Substitutions in an antibody Fv against a P2X7 intracellular domain-containing protein

The target was the P2X purinoreceptor 7 intracellular domain-containing protein from Pipidae.

Target sequence: MSGYNDFMFYESDYEDGESDYEGTCDWCKCDHCSYIGEYNLCCQDIPKIFRKTQEYGVPCITLHPGFEPVVLNDFVLETAYCGYHPYKNWENYYPQYRYTAYRQLVRWCWGYLGKNNRVQLPSCAISKIRRTFN

Starting Fv, numbered sequentially along each chain: VH: QVQLVESGGGVVQPGRSLRLSCAASGFNFSNNFLHWVRQAPGKGLEWVALITPNGDNKYYSDSVKGRFTISRDNSKNTLYLQLKSLRPDDTAVYYCVGDEEGTYSDLFAHWGQGTLVTVSS VL: DIQMTQSPSSLSASIGDRVTITCRASRHFIIFVNWYQHKPGRAPKLLIYENSNLQAGVPSRFSGSGSGTDFTFTISSLQPEDFATYYCQQDFVTPNAFGGGTKVDIK

Backbone model:
């Protein structure tokens, strides 16, 4: 069974729009935002994420001590992919890293949402994931 | 048992100030985000302001930004709203609201009974 | 800011009727819609949280569903104590927002 398209169904929405750092982000409260597509969202405007950053006294979710180990760690992402998709191969391929990272971020902040539920992720996190796995 | 009791409402003239208080008990006050929500006569519910558990961060709706100040005293389990430069459209019942304990969402599980503010000449 | 458009603004119904109220979010990716009951002279009461979860102590005739931008609240068999105004609320992004309310009156 093909794993890539099935694996990436909800996560492909986070790949929409090009990252563009040409201008200042006047809506940004965390200093790490970027323009991504038509919908731009600061992590400090998402209550679940804001509360996580406040707990650790950091101004941005990408600076939270849990962000790197949960979302950006290659070995954690490989292991998580295998759990999410037990019948599919890990191909050590940057889209698999990025899409797994998006899912890890969602699970870390909201837990399991169910098949039809999805959230908009903050631009700072999407940017960081894209830059890390390009 | 969770209790939130507002006080300080009354009748005031436009341009004047009031200070609302909310006494809280029955939950871990210092760990909760706290909110004010209001309802004008014949209108729906309107979120007004929030304050973080430690009091360091405060957020306001555009309708009150610059005129209202939210604050808290965790040693007294009390939430405050300072209303300045009052207008007739600030007339409303003001509710003290506690969200669900923890780090999750603006889930308004705990409400006071409200205090009425009337702004008229 | 995200607006919640609630409809209808009012309805009349008889005891035993099925009542359905809808909310639409102005943006996609809203998944945290909560529903409240408000009776005059009383504090609002949370009924449904996170689209479809029933708050403790709330009768099972109340339910919620929906995803994306469209959310539905249902009373399966209207009871005398259910005549009230009902509000949806998004709590995904600050500022949170209430719908305009739906007043449920006796027919």
């Amino acid at each position: 069974m093909s794993g890539y398209n099935d694996f990436m169904f909800y996560e492909s929405d986070y790949e929409d729009g090009e990252s563009d750092y040409e201008g200042t982000c006047d809506w940004c409260k965390c200093d790490h935002c970027s323009y991504i597509g038509e919908y731009n969202l600061c992590c400090q405007d998402i209550p679940k994420i804001f509360r996580k950053t406040q707990e650790y006294g950091v101004p941005c979710i990408t600076l939270h001590p849990g962000f790197e180990p949960v979302v950006l760690n290659d070995f954690v992402l490989e292991t998580a992919y295998c759990g999410y998709h037990p019948y599919k191969n890990w191909e050590n391929y940057y889209p698999q890293y990025r899409y797994t990272a998006y899912r890890q971020l969602v699970r870390w902040c909201w837990g399991y949402l169910g098949k039809n539920n999805r959230v908009q992720l903050p631009s700072c996190a999407i940017s960081k994931i894209r830059r890390t796995f390009n | 048992q969770v209790q939130l009791v507002e006080s300080g409402g009354g009748v005031v003239q436009p341009g004047r100030s009031l200070r609302l208080s909310c006494a809280a008990s029955g939950f871990n006050f210092s760990n909760n985000f706290l909110h004010w929500v209001r309802q004008a006569p014949g209108k729906g519910l309107e979120w007004v302001a929030l304050i973080t558990p430690n009091g360091d961060n405060k957020y306001y709706s555009d309708s009150v930004k610059g005129r209202f100040t939210i604050s808290r005293d965790n040693s007294k389990n009390t939430l405050y709203l300072q209303l300045k430069s009052l207008r007739p459209d600030d007339t409303a019942v003001y509710y003290c609201v506690g969200d669900e304990e923890g780090t999750y969402s603006d889930l308004f599980a705990h409400w006071g009974q409200g205090t009425l503010v009337t702004v008229s000449s | 800011d995200i607006q919640m458009t609630q409809s209808p603004s009012s309805l009349s119904a008889s005891i035993g009727d099925r009542v359905t109220i809808t909310c639409r979010a102005s943006r996609h990716f809203i998944i945290f819609v909560n529903w409240y009951q408000h009776k005059p002279g009383r504090a609002p009461k949370l009924l449904i949280y996170e689209n479809s979860n029933l708050q403790a102590g709330v009768p099972s005739r109340f339910s919620g569903s929906g995803s994306g931008t469209d959310f539905t609240f249902t009373i399966s068999s209207l009871q005398p104590e259910d005549f009230a105004t009902y509000y949806c609320q998004q709590d995904f992004v600050t500022p949170n927002a209430f719908g305009g309310g739906t007043k449920v009156d006796i027919k």

Every structure and binding outcome described here was predicted by computation, and none was measured in an experiment.

1. The first candidate changed T to W at position L:94 (H: and L: mark the antibody's heavy and light chains, and target residues have no prefix). The threonine lay against D45, with a hydrogen bond between their backbones. The substitution was predicted to boost binding and gave the new working design. Tryptophan kept those contacts and also reached P47 and F50, suggesting that its broad ring covered a nonpolar patch that threonine was too small to reach.

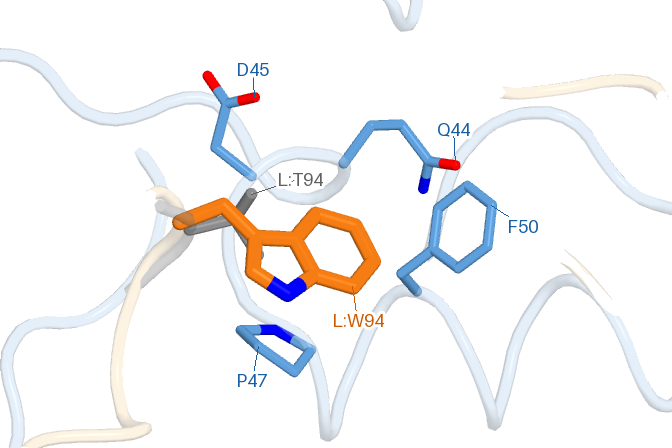
T to W at position L:94, with the old side chain gray, the new one orange, and target residues Q44, D45, P47 and F50 blue. Here and below, any dashes link polar atoms that lie close in one sampled model; the text goes by what most predictions agree on, which may be fewer bonds.

2. The next candidate combined F to D at position H:33, S to W at H:105 and F to S at L:29. H:F33 had rested on F50 and R51, H:S105 had hydrogen-bonded to K48 and, through its backbone, R51, and L:F29 had touched Q120. The calculation strongly disfavored the set, and it was dropped. H:D33 formed a salt bridge with R51 but left F50, H:W105 traded the K48 bond for packing, and L:S29 still touched Q120. Uncovering F50 was one plausible cost.

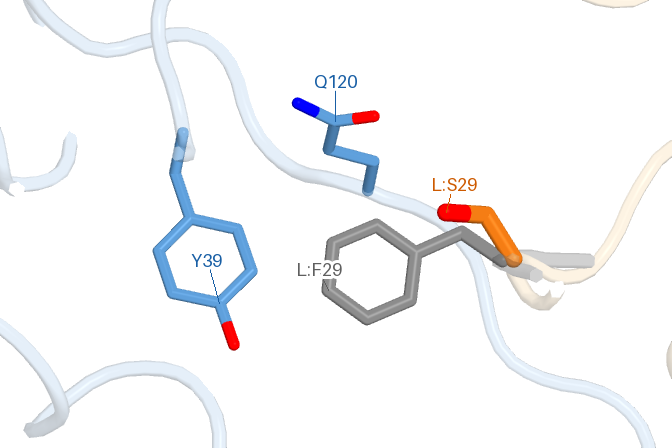
F to S at position L:29, beside target residues Y39 and Q120.

3. S to D at position H:105 came with W to F at L:94. The serine had bonded to K48 and R51, while the tryptophan had covered D45, P47 and F50. This candidate ranked lower and was set aside. Aspartate made a salt bridge with K48 but lacked the backbone bond to R51, and phenylalanine fell short of F50. Either loss may have outweighed the new charge pair.

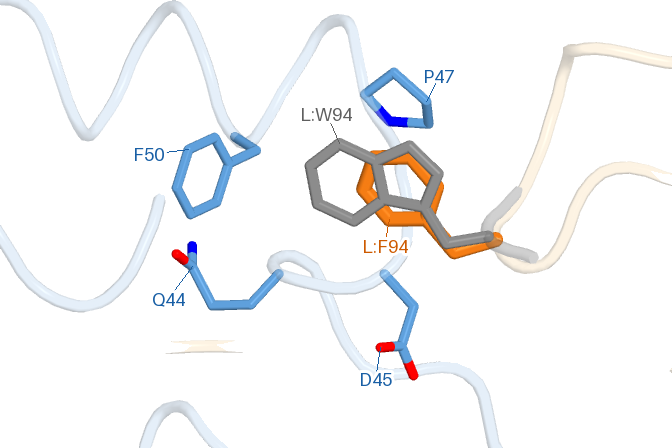
W to F at position L:94, with target residues Q44, D45, P47 and F50.

4. F to Q at position H:33 was paired with F to V at L:32. The heavy-chain ring had contacted F50 and R51, and the light-chain ring W110 and L113. The pair was predicted to bind worse, so the working design stood. Glutamine found no steady partner, and valine only grazed V119. Lost aromatic packing was the likely cause, though the two sites could not be weighed separately.

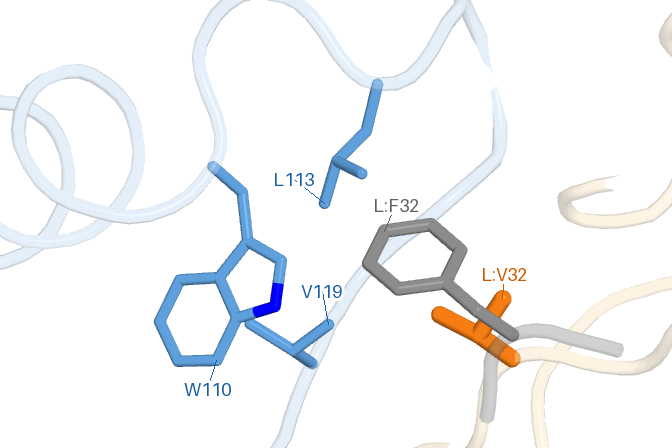
F to V at position L:32, near target residues W110, L113 and V119.

5. F to Q at position H:33 appeared again, now with I to D at L:30. The phenylalanine had lain against F50 and R51, whereas the isoleucine only brushed R118. The candidate was inferior by the score and was discarded. L:D30 gained a salt bridge with R118 and contact with V119, but H:Q33 scarcely reached R51, and L:F32 left W110. The added salt bridge apparently could not repay the lost packing.

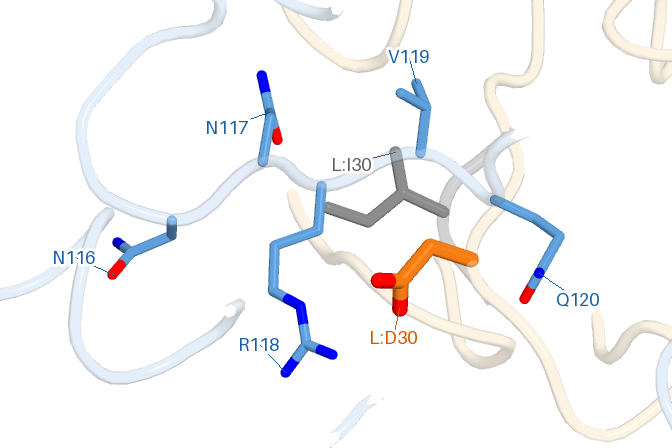
I to D at position L:30, alongside the target stretch from N116 to Q120.

6. A single substitution, W to S at position L:94, replaced the ring that covered D45, P47 and F50. It was predicted to diminish binding greatly, and tryptophan stayed. Serine preserved the D45 contacts, including the backbone bond, but reached neither P47 nor F50. H:N57 also lost F50, and L:F92 lost L41. Since the backbone bond survived, the value of tryptophan probably lay in its large nonpolar surface.

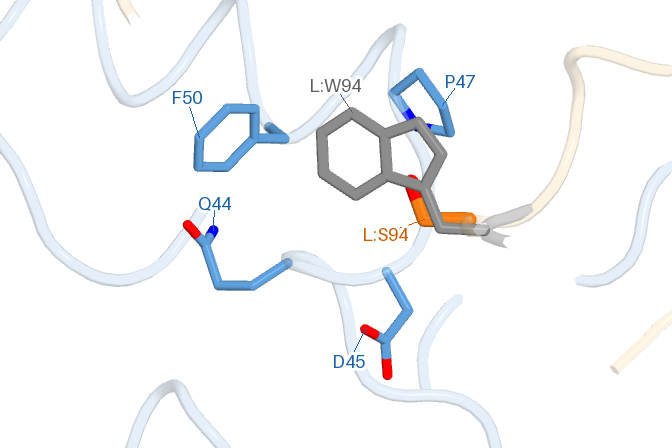
W to S at position L:94, with target residues Q44, D45, P47 and F50.

7. This candidate carried D to G at position H:106, F to Y at L:29 and F to V at L:92. H:D106 had touched P47 and formed a salt bridge with R51, L:F29 had met Q120, and L:F92 had sat among L41, W110, V119 and Q120. It ranked far lower and was not kept. Tyrosine retained Q120, but glycine made no steady contact and valine only skimmed I46 and P47. H:Y104 and H:S105 also lost their backbone bonds to R51, so removing the aspartate may have unsettled the CDR-H3 loop.

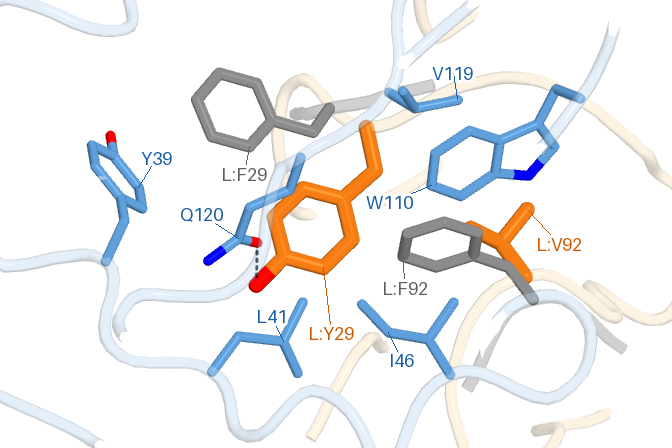
F to V at position L:92 and F to Y at L:29, with target residues Y39, L41, I46, W110, V119 and Q120.

8. N to T at position H:57 exchanged a small polar residue in CDR-H2 that leaned on F50. The candidate ranked about level with the working design, which kept its asparagine. Threonine leaned on F50 too, so the two side chains seemed to do the same job.

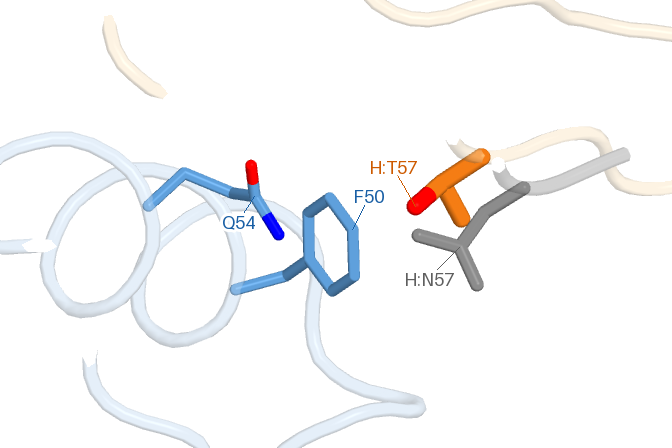
N to T at position H:57, beside target residues F50 and Q54.

9. F to Y at position H:33 was joined by N to T at H:57 and Y to N at H:104. H:F33 had touched F50 and R51, and H:N57 had touched F50. H:Y104 had packed against K48 and R51 and hydrogen-bonded to both, as well as to E55. The calculation favored this candidate, and all three substitutions entered the working design. H:Y33 and H:T57 kept their predecessors' partners, while H:N104 merely rested against K48. The contacts did not explain the gain. Because H:T57 had been neutral alone, the other two substitutions were the likelier contributors.

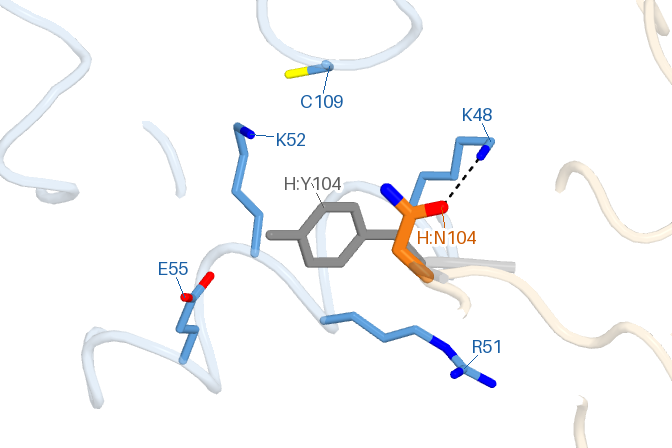
Y to N at position H:104, with target residues K48, R51, K52, E55 and C109.

10. Within CDR-L3, F to V at position L:92 accompanied W to Y at L:94. The phenylalanine had contacted L41, W110, V119 and Q120, and the tryptophan D45, P47 and F50. Predicted to bind better, this candidate became the working design. Tyrosine preserved the tryptophan's contacts, while valine only brushed D45, I46 and P47. Elsewhere H:Y59 gained F50 and L:F29 gained Y39, as L:F29 and L:I31 left R118. The smaller side chains may have let the antibody settle differently on the target.

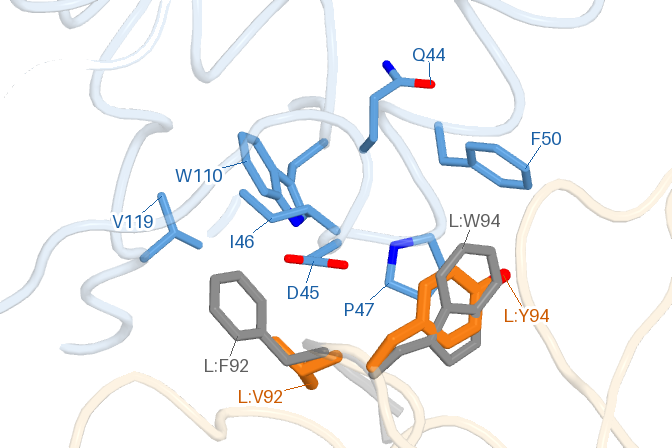
W to Y at position L:94 and F to V at L:92, with target residues including D45, P47, F50, W110 and V119.

11. The next substitutions were T to D at position H:103, D to S at L:91 and Y to W at L:94. The backbone of H:T103 had bonded to R51, L:D91 had grazed P47, and L:Y94 had covered D45, P47 and F50. The calculation disfavored the combination, and it was dropped. Both light-chain positions kept their contacts, but H:D103 hardly met R51. H:N104 exchanged its K48 bond for a backbone bond to R51, and H:Y59 left F50. These shifts may have mattered, but no single substitution could be blamed.

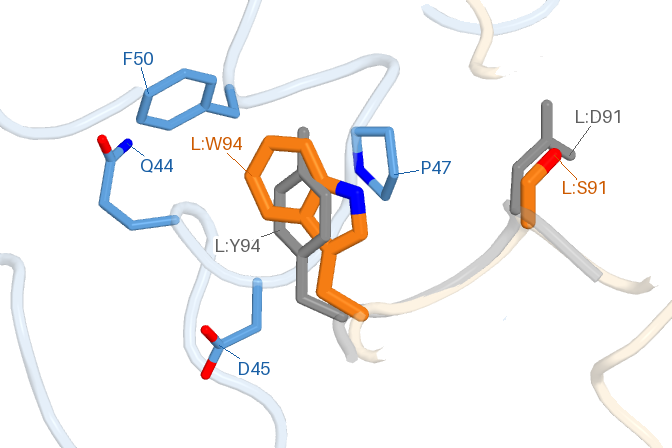
Y to W at position L:94 and D to S at L:91, with target residues Q44, D45, P47 and F50.

12. V to F at position L:92 restored the original ring where valine lightly touched D45, I46 and P47. The reversal was predicted to diminish binding, so valine remained. Phenylalanine packed against W110, V119 and Q120, while L:R27 lost Y39 and L:F32 moved from L113 to K48 and W110. This isolated a preference for valine in this background, despite its sparse contacts. Perhaps the bulky ring pushed the neighboring CDR-L1 loop into a less suitable position.

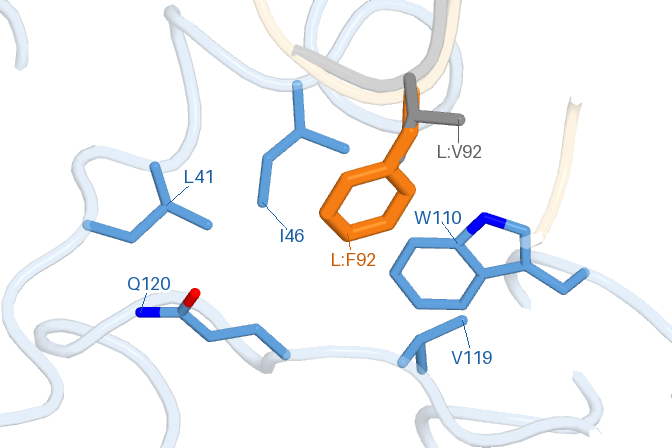
V to F at position L:92, among target residues L41, I46, W110, V119 and Q120.

13. L to M at position H:34 and I to S at L:30 came with Y to W at L:94. Only the tyrosine had steady target contacts, with D45, P47 and F50. The candidate was far inferior by the score and was set aside. Tryptophan made the same contacts, the other two positions still made none, and L:F29 gained R118. Nothing in these contacts accounted for so large a drop.

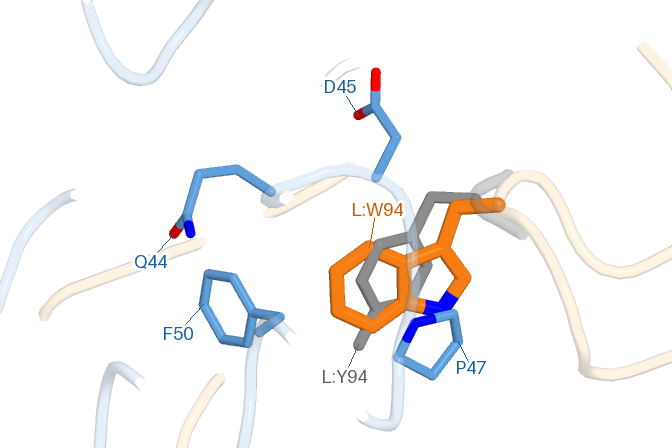
Y to W at position L:94, with target residues Q44, D45, P47 and F50.

14. Y to S at position H:59 was combined with D to S at H:99 and V to L at L:92. H:Y59 had lain against K29 and F50 and bonded to the Q44 backbone. H:D99 had formed a salt bridge with R51, and L:V92 had skimmed D45 through P47. This candidate ranked lower and was discarded. H:S59 lost steady contact, H:S99 offered R51 only a hydrogen bond, and leucine still touched the target lightly. K48 also switched its salt bridge from L:E50 to H:E101. The missing ring and the missing charge were both plausible costs.

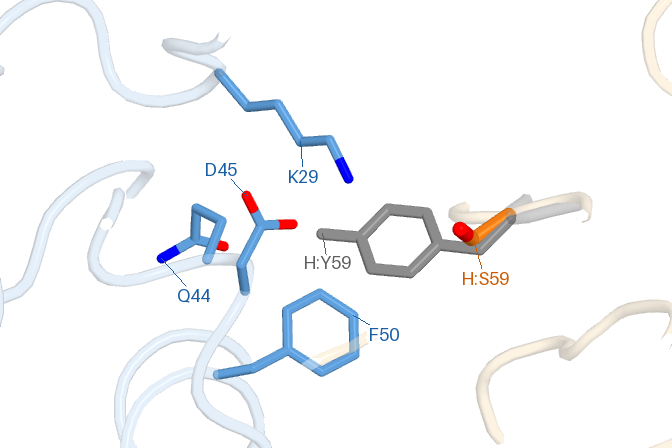
Y to S at position H:59, near target residues K29, Q44, D45 and F50.

15. The light chain received F to I at position L:29, I to S at L:30 and D to T at L:91. L:F29 had contacted Y39, V119 and Q120, L:I30 had no steady partner, and L:D91 had brushed P47. The candidate was predicted to bind worse, and the working design stood. L:I29 made no lasting contact, the serine and threonine made only glancing ones, and L:R27 lost Y39. New packing by L:H28 and L:F32 apparently did not offset the losses around Y39.

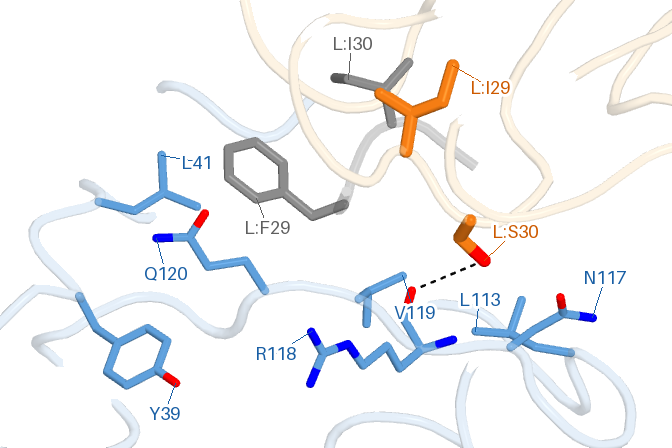
F to I at position L:29 and I to S at L:30, with target residues including Y39, L113, R118, V119 and Q120.

16. L to A at position H:107 shortened a CDR-H3 residue that had no steady contact with the target. Predicted binding was essentially unchanged, and leucine was retained. Alanine also stayed clear of the target, although L:F32 gained contact with K48. The leucine side chain seemed to contribute little to the interface.

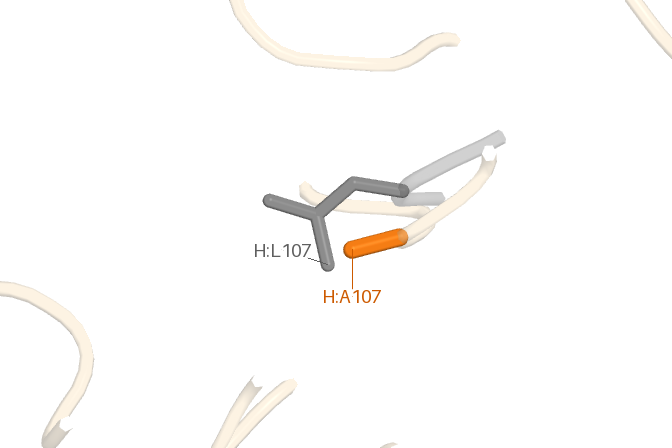
L to A at position H:107, with no target residue close enough to be drawn.

17. N to H at position H:104 came with D to I at H:106 and F to I at L:29. The asparagine had hydrogen-bonded to K48, the aspartate had paired with R51, and the phenylalanine had touched Y39, V119 and Q120. The calculation strongly disfavored this candidate, and it was not kept. Both new heavy-chain residues only grazed R51, and L:I29 had no steady partner. Losing the polar bonds and the aromatic packing together probably explained the fall.

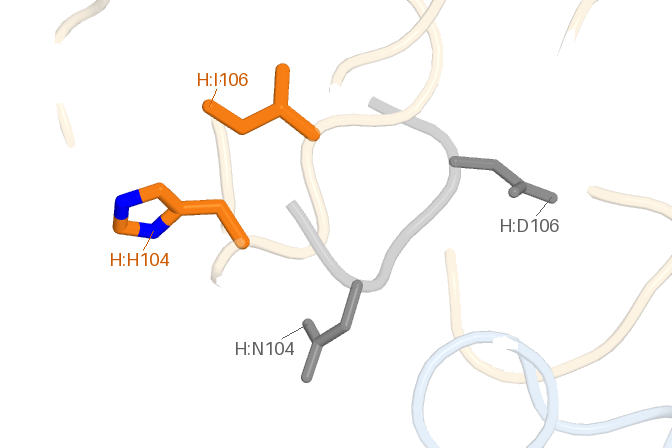
N to H at position H:104 and D to I at H:106, with the old binder laid onto the new pose and no target residue close enough to be drawn.

The best design overall was candidate 10, which ranked far higher than the starting Fv and had a confidently predicted interface. It carried F to Y at position H:33, N to T at H:57, Y to N at H:104, F to V at L:92 and T to Y at L:94.

Final sequence: VH: QVQLVESGGGVVQPGRSLRLSCAASGFNFSNNYLHWVRQAPGKGLEWVALITPNGDTKYYSDSVKGRFTISRDNSKNTLYLQLKSLRPDDTAVYYCVGDEEGTNSDLFAHWGQGTLVTVSS VL: DIQMTQSPSSLSASIGDRVTITCRASRHFIIFVNWYQHKPGRAPKLLIYENSNLQAGVPSRFSGSGSGTDFTFTISSLQPEDFATYYCQQDVVYPNAFGGGTKVDIK

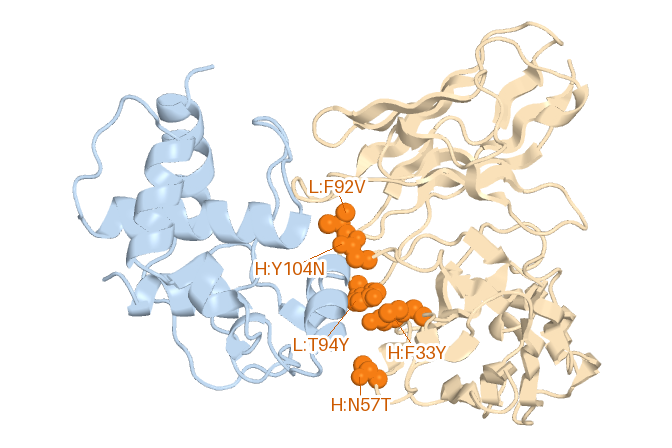
The whole final complex, with the target pale blue, the binder pale orange and the side chains that differ from the start as orange spheres.

The predictions most clearly favored aromatic cover over the target's P47 and F50. Position L:94 called for a ring that reached F50 while its backbone bonded to D45. Tryptophan and tyrosine both did so, and the candidates leaned toward tyrosine without comparing the two in isolation. Phenylalanine or tyrosine at H:33 and tyrosine at H:59 added to this cover, and H:57 accepted asparagine or threonine.

Around the target's basic residues, the favored design kept aspartates at H:99 and H:106 for R51, supported by backbone bonds from H:103 and H:105, while L:E50 and H:N104 met K48. On the light-chain side, the predictions favored rings at L:29, against Y39, V119 and Q120, and at L:32, against L113. Once L:Y94 was present, they preferred compact valine to phenylalanine at L:92.

The calculations argued against a small side chain at L:94. They also argued against removing the rings at H:33, H:59, L:29 and L:32 or the acids beside R51, though that evidence came only from combined substitutions. No candidate that gained a salt bridge while giving up aromatic contact with F50 was predicted to bind better.